The target is the bacterial MEMO1 family protein SPV1_08141.

Target sequence: MSVRPAAVAGLFYPADRAELCDMIARELAQVDVVSPCPRALVAPHAGYIYSGPTAAYAYALLSKSPVSRVVIAGPAHRVAFRGVAVASSSAFRTPLGDVPLAADGRELAERFDCVAIDDGAHAMEHSLEVQLPFLQTVLGSFELLPLCVGAVEASELADVLESLWGDAQMLFVISSDLSHYHPYAEARRMDLTTIDRILEGQSIDHEQACGATGINAMNILAKQHGLQAQLLDYRNSGDTAGDRDRVVGYASLAFG

Starting nanobody, numbered sequentially rather than by an antibody scheme: QVQLVESGGGLVQAGGSLRLSCAASGRTSSIKLMGWFRQAPGKEREFVAAITWGGDNTYYADSVKGRFTISRDNAKNTVYLQMNSLKPEDTAVYYCAALTFVDNDFLGPEAYDYWGQGTQVTVSS

The two are predicted to dock like this:
Amino acid sequence: MSVRPAAVAGLFYPADRAELCDMIARELAQVDVVSPCPRALVAPHAGYIYSGPTAAYAYALLSKSPVSRVVIAGPAHRVAFRGVAVASSSAFRTPLGDVPLAADGRELAERFDCVAIDDGAHAMEHSLEVQLPFLQTVLGSFELLPLCVGAVEASELADVLESLWGDAQMLFVISSDLSHYHPYAEARRMDLTTIDRILEGQSIDHEQACGATGINAMNILAKQHGLQAQLLDYRNSGDTAGDRDRVVGYASLAFG
Amino acid sequence: QVQLVESGGGLVQAGGSLRLSCAASGRTSSIKLMGWFRQAPGKEREFVAAITWGGDNTYYADSVKGRFTISRDNAKNTVYLQMNSLKPEDTAVYYCAALTFVDNDFLGPEAYDYWGQGTQVTVSS
């Protein structure tokens, strides 16, 4: 079994270890929130200069947490397929080191018809990978269960996630950006509406968020287990390093 | 404020090779990724290959993997697409594109800020 090499180091985040560490530390240092460790997070997956400040609000909550296993559900951007892809790799590599994969992926593929082992779906997919340097920084050692989400119903994905709920040391991370490529004011109106729907437990669509399936699945779990969603930070790329003619929306949310 | 000029297209027999070039000028320091797309008549533009401007990461569409190679010459601000084992299905207008804002999906044409005018590649049987 081979290690999955980083696909987007040097593009979405610095390839140099020291530079990557410094960047994450600076972004985490800007966060001034204290909250109990969440059971689940929503975090954005754009380049760190754009969405890193928002992602930091989610990951800052994990300080001193007992979390040792993380399931990440992120939308497929590179390969079109039905279902949910898990990986057969032994680890996912970043500039900060290798993150070992949990054995649960093979069990999920045997147990759920919508789950299959598909390393090709993961090979170039950034949506899960960009979460890893933050997690490595705030948790140190943990096992990863990577779920690359293709065309699948939110209720089917929710069943998969529910099967993992009994592990108190498992953190659930839903990877998603919000709206894409609208002018600043329009994006803000759309994104705030999307956030309100998420906070109220309402379904959203893929035009509202690329990770809509994962977010909707997490809301199904939140209802089943009595969790409350909380907005931690909202901004868009025009608030960070991008221009304002064509922005991408970012939110961090916690479920707890 | 980035200009892209493609060259190297033409007519070639199936099994043959061509090398496309894309010269970048203007504010090239803002470029994060350079890519090649292609568009056959009646079809949408599709991703072919991309290379990071400052690094060695390369990305390829499945349909061209193993046959096409993307490379760069930073001294000349030029990106190349070496196309080997060409098939009639590779016939298209090939576009060079530059991405200056890394947000999400660099396989989609919507992510790219600057485009060249295109160069025709025709592969005859």

All structures and binding effects here are model predictions, and experiments could show something different.

The first step is Asn104Pro, in the binder's CDR3. Asn104 hydrogen-bonds to the target's His45, His77, His126 and His180, and its backbone also bonds to His126. The mutation is a predicted loss, and the starting design remains the incumbent. The model cannot place the variant reliably. Proline removes the polar side chain and restricts the backbone, and this version of the loop may be unable to compensate.

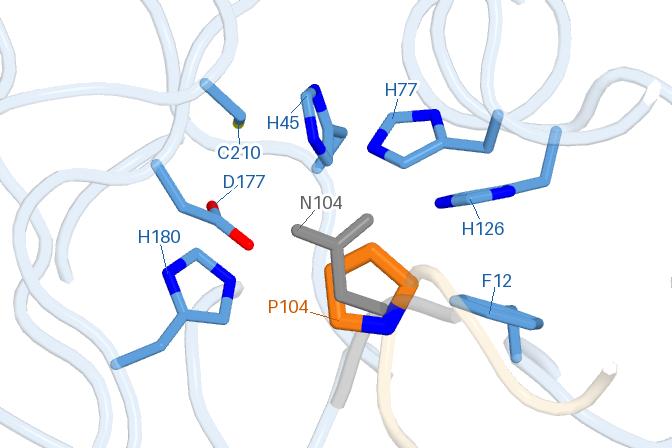
Asn104Pro near the target's His45, His77, His126 and His180, with the old side chain gray, the new one orange and target residues blue. In every panel, a dashed line is a polar contact in that particular model; some don't hold up in repeat predictions, and the text doesn't count them.

Next comes Leu107Glu, further along CDR3, where leucine rests against the target's Arg78. By the model, this variant is less likely to bind, and it is set aside. No dependable pose emerges. Glutamate could in principle pair with arginine, but the nonpolar surface of leucine may suit this spot better.

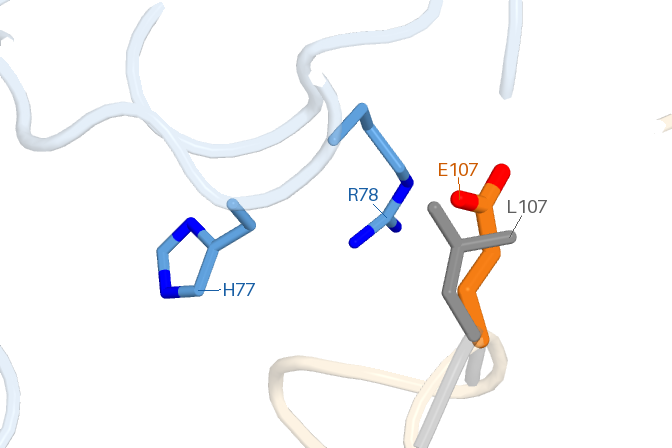
Leu107Glu beside the target's His77 and Arg78.

Tyr59Arg changes a CDR2 residue that hydrogen-bonds to the backbone of the target's Ala7 and lies against its Met124. The result is a predicted loss, so tyrosine stays. The variant's position on the target is uncertain. Arginine can donate hydrogen bonds, but a flexible, charged side chain is probably a poor substitute for a rigid ring next to methionine.

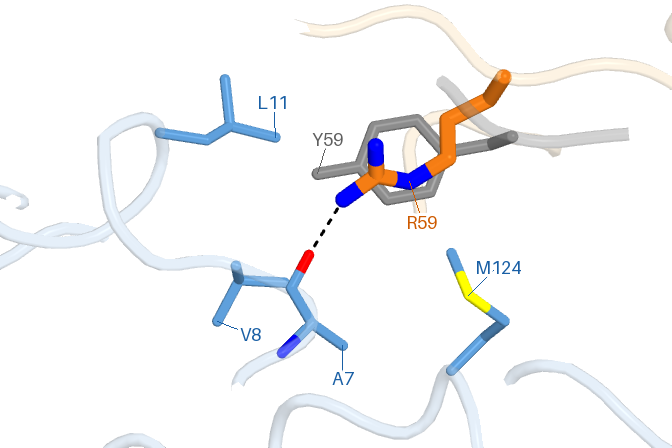
Tyr59Arg with the target's Ala7, Val8, Leu11 and Met124.

Asn104Leu puts a branched hydrocarbon in place of the binder's amide that bonds to the target's cluster of histidines. The model rates it less likely to bind than the incumbent, and no trustworthy complex is found. Leucine is close to asparagine in size but cannot make its side-chain hydrogen bonds, and it may offer no fit good enough to replace them.

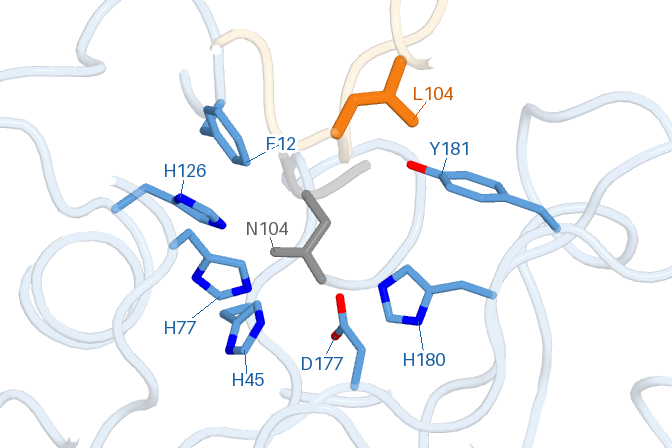
Asn104Leu among the target's His45, His77, His126 and His180.

Tyr59Phe removes only the hydroxyl from the binder residue that touches the target's Ala7 and Met124. This is a predicted loss, and the incumbent is unchanged. There is no reliable pose to inspect. Since the ring is still available for packing, the likely cost is the hydrogen bond to the Ala7 backbone.

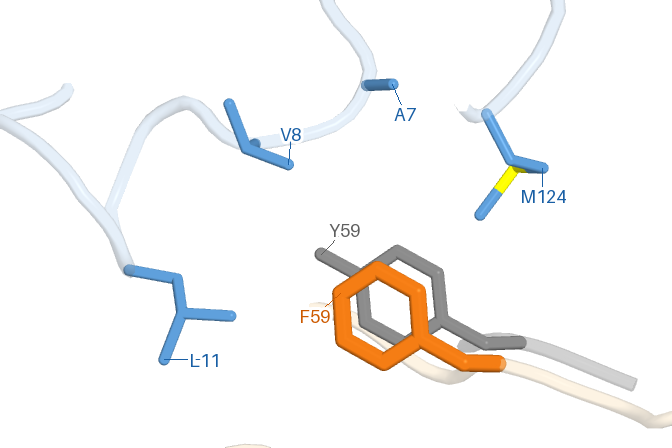
Tyr59Phe near the target's Ala7 and Met124.

Asp105Glu lengthens an acidic CDR3 side chain by one methylene. The aspartate sits against the target's His77 and forms a salt bridge with its Arg78. The model returns a large predicted gain, and the variant becomes the incumbent.

Glu105 only grazes Arg78, so the gain does not appear to come from a better salt bridge. The neighboring contacts also change: the backbone of the binder's Asn104 gains a hydrogen bond to Arg78, while its Leu107 stops packing against that arginine. The longer side chain may let the loop settle differently, although these contacts do not fully explain the size of the effect.

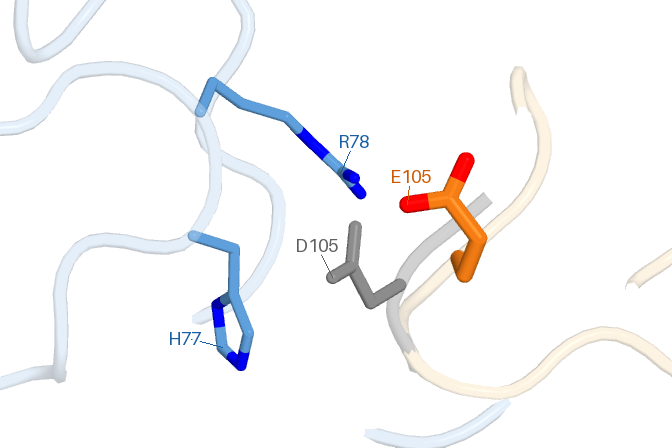
Asp105Glu beside the target's His77 and Arg78.

On the Glu105 background, Leu33Asn alters the CDR1 residue that packs against the target's Leu11. By the model, binding becomes much less likely, and Leu33 is kept. The variant has no well-defined placement. A polar amide probably makes a poor partner for Leu11, whose side chain offers nothing to hydrogen-bond with.

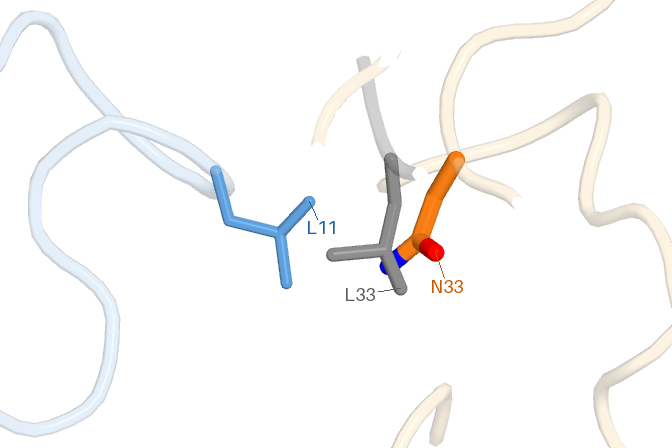
Leu33Asn next to the target's Leu11.

The next step is Tyr59Met. In the incumbent, this binder tyrosine still bonds to the target's Ala7 backbone and covers Met124. A large predicted loss follows, so the mutation is dropped. The model cannot settle on a binding arrangement. Methionine is hydrophobic but has neither ring nor hydroxyl, which suggests that nonpolar bulk alone is insufficient here.

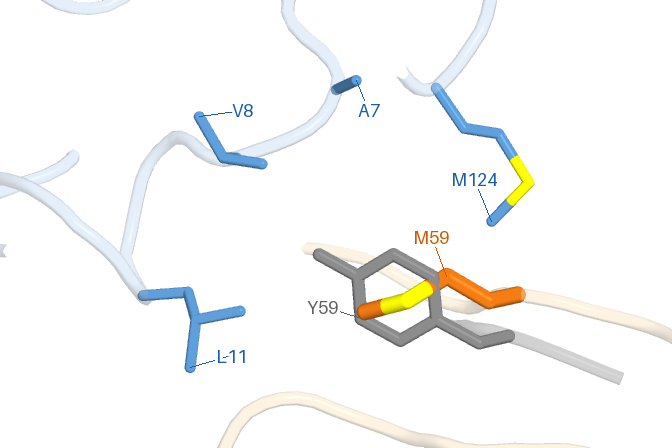
Tyr59Met with the target's Ala7, Val8, Leu11 and Met124.

Asn104Pro is now applied with Glu105 beside it. In this incumbent, the binder's Asn104 hydrogen-bonds to the target's His45, His126 and His180, and through its backbone to Arg78. The variant is more likely to bind, by the model, and takes over as the incumbent.

Pro104 packs against His77 and His126 and keeps the backbone bond to Arg78, which must use its carbonyl because proline has no backbone NH. Elsewhere, the binder's Asn57 gains a hydrogen bond to the target's Ala7 backbone. The binder's Val102 gives up a backbone bond to the target's Gly47 and comes to rest against Tyr50.

The same mutation is a predicted loss in the starting design, and Asp105Glu is the only difference between the two backgrounds. Plausibly, Glu105 favors a loop shape that proline can stiffen, with ring packing making up for the lost bonds to the histidines.

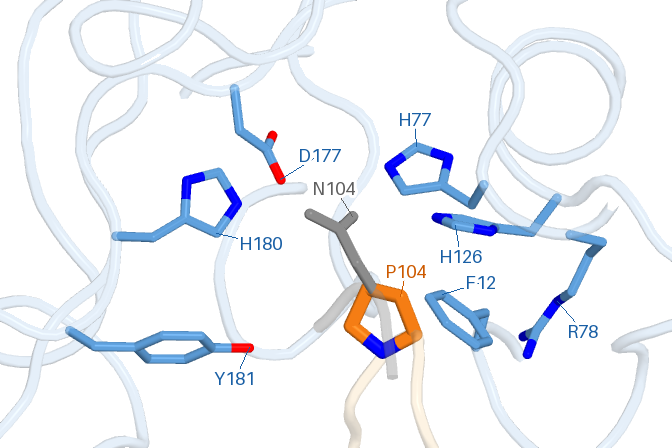
Asn104Pro with the target's His77, Arg78, His126 and His180.

Thr52Leu enlarges a CDR2 residue that fits against the target's Gly10 and Leu11. The predicted loss is large, and the design carrying Pro104 and Glu105 stands. The modelled pose is too uncertain to read. Glycine lets a partner come close to the target's backbone, so there may be no room for leucine, though the missing threonine hydroxyl could also matter.

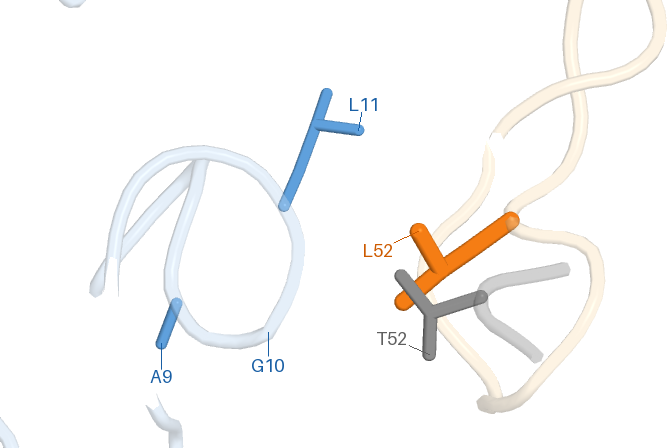
Thr52Leu against the target's Ala9, Gly10 and Leu11.

Leu107Tyr introduces an aromatic ring where the binder's leucine now only brushes the target's Arg78 and Met124. The model finds the variant far less likely to bind, and it is not carried forward. No credible pose is available, and such light contacts do not explain the result. Tyrosine may crowd the site or disturb the shape of CDR3.

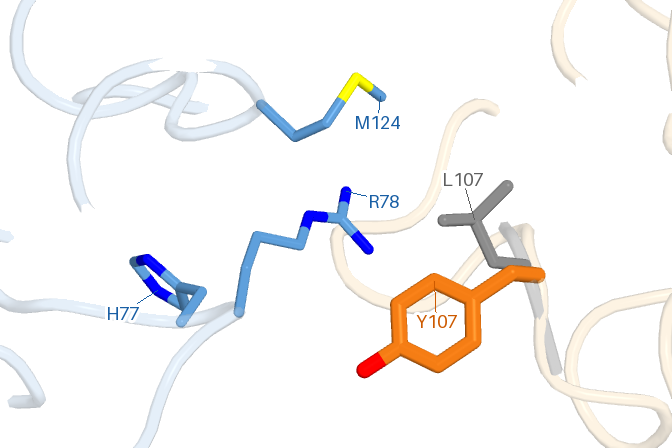
Leu107Tyr, laid onto the earlier design's pose, near the target's His77, Arg78 and Met124.

Tyr59Phe is tested again, now with Pro104 and Glu105 present and the binder's tyrosine still engaging the target's Ala7 backbone and Met124. The outcome is a large predicted loss, leaving the incumbent in place. Again the model gives no firm placement. Agreement across two backgrounds strengthens the inference that the hydroxyl matters.

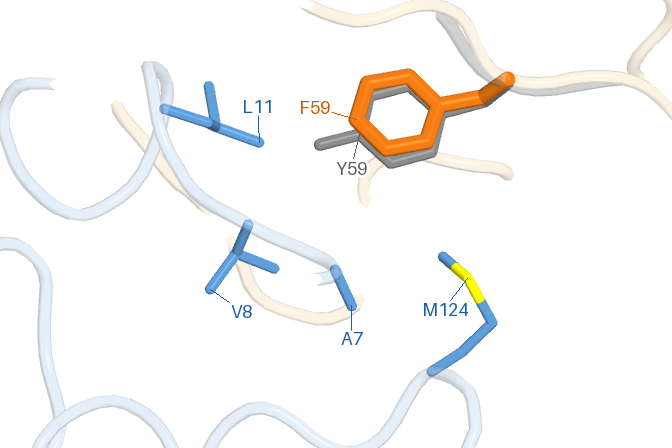
Tyr59Phe, laid onto the earlier design's pose, near the target's Ala7 and Met124.

Leu107Glu is also repeated on this background, where the leucine is only in glancing contact with the target's Arg78 and Met124. This variant is much less likely to bind, by the model, and Leu107 stays. Its pose is unresolved. With both a charged and an aromatic replacement faring poorly, the leucine may be supporting the binder's own loop more than gripping the target.

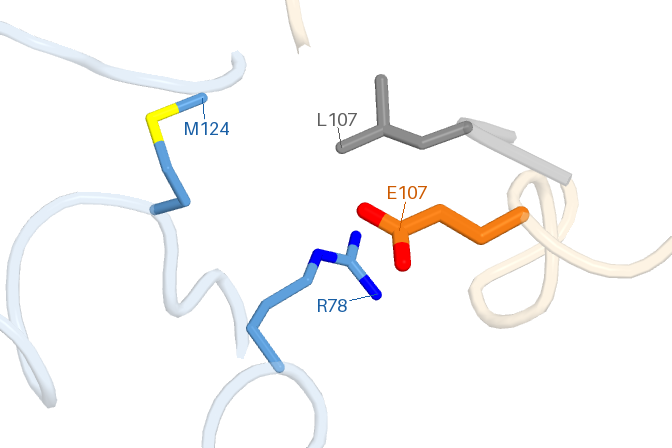
Leu107Glu beside the target's Arg78 and Met124.

Val102Ala trims a CDR3 side chain that packs against the target's Leu11, Phe12 and Tyr50, at a position whose backbone also hydrogen-bonds to Tyr50. It gives a predicted loss, and valine is retained. Ala102 still touches Leu11 and Phe12 but loses both the packing and the bond with Tyr50. The binder's Asn57 also loses its bond to the target's Ala7. Valine's branches probably fill this hydrophobic patch and steady the contacts around it.

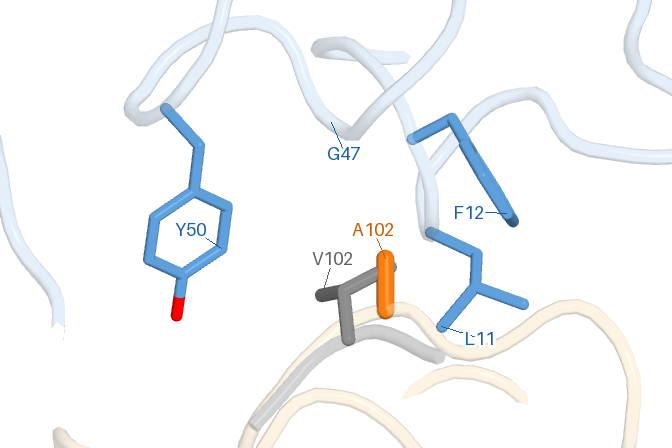
Val102Ala among the target's Leu11, Phe12, Gly47 and Tyr50.

Asp103Asn removes the charge from a CDR3 residue that hydrogen-bonds to the target's Tyr181, while preserving its shape. The mutation is a predicted gain and joins the incumbent. Asn103 makes only faint contact with the target's Phe12 and Tyr181, and the hydrogen bond is gone, so contacts do not account for the gain. One possibility is that a neutral amide is easier to withdraw from water than a carboxylate in these aromatic surroundings.

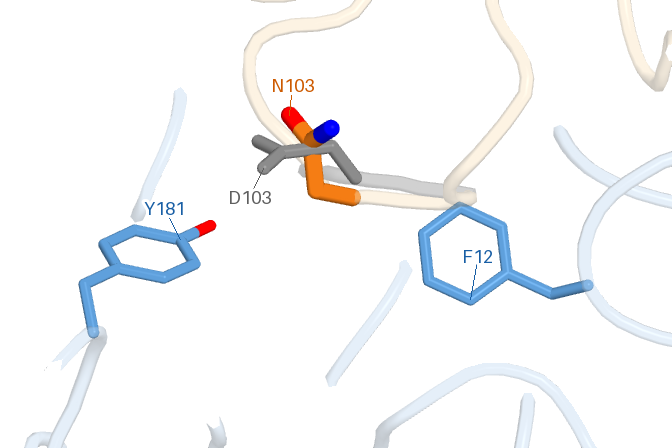
Asp103Asn near the target's Phe12 and Tyr181.

The best design overall carries Asp103Asn, Asn104Pro and Asp105Glu, all adjacent in CDR3. By the model, it is far more likely to bind than the starting nanobody, and its interface is predicted with confidence.

Final sequence: QVQLVESGGGLVQAGGSLRLSCAASGRTSSIKLMGWFRQAPGKEREFVAAITWGGDNTYYADSVKGRFTISRDNAKNTVYLQMNSLKPEDTAVYYCAALTFVNPEFLGPEAYDYWGQGTQVTVSS

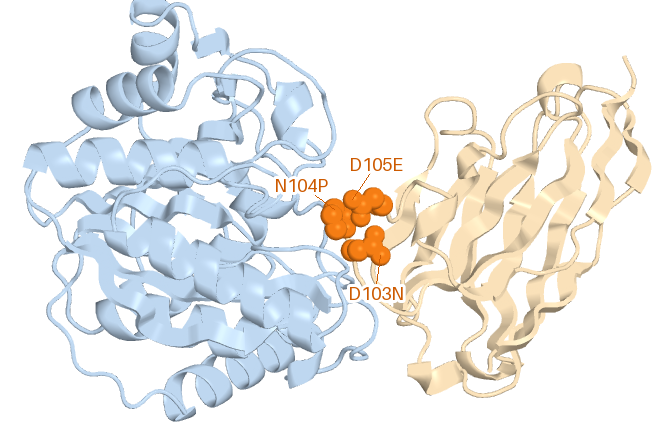
The whole final complex, with the target pale blue, the binder pale orange and the side chains that differ from the start as orange spheres.

The predictions favor a binder that grips the target's loop from Ala7 to Phe12 with both nonpolar packing and hydrogen bonds. The target's Leu11 is central, met by the binder's Leu33, Thr52, Val102 and Phe106. Position 33 favors a hydrophobic side chain, position 52 a compact one, and position 102 one large enough to reach the target's Tyr50. Tyrosine is preferred at 59, apparently for its hydroxyl at the Ala7 backbone as well as its ring on Met124.

Other binder residues contribute in the final model but are untested by mutation. Asn57 bonds to the target's backbone at Ala7 and Ala9, and Asp56 lies against Ala15. Phe101 covers Tyr50, Ser237 and Val248, while Phe106 also meets Val8, Phe12 and Arg78.

Near the target's His77, Arg78 and His126, the model seems to reward loop shape over side-chain hydrogen bonds and salt bridges. It favors a neutral amide at binder position 103, glutamate at 105, and proline at 104 once that glutamate is present. It also favors keeping Leu107, despite its light contact. The predictions argue against a polar residue at 33, more bulk at 52, less bulk at 102, any of the tested replacements for Tyr59, and an acid or aromatic ring at 107. Leucine at 104 is disfavored too, though it is tested only in the starting loop.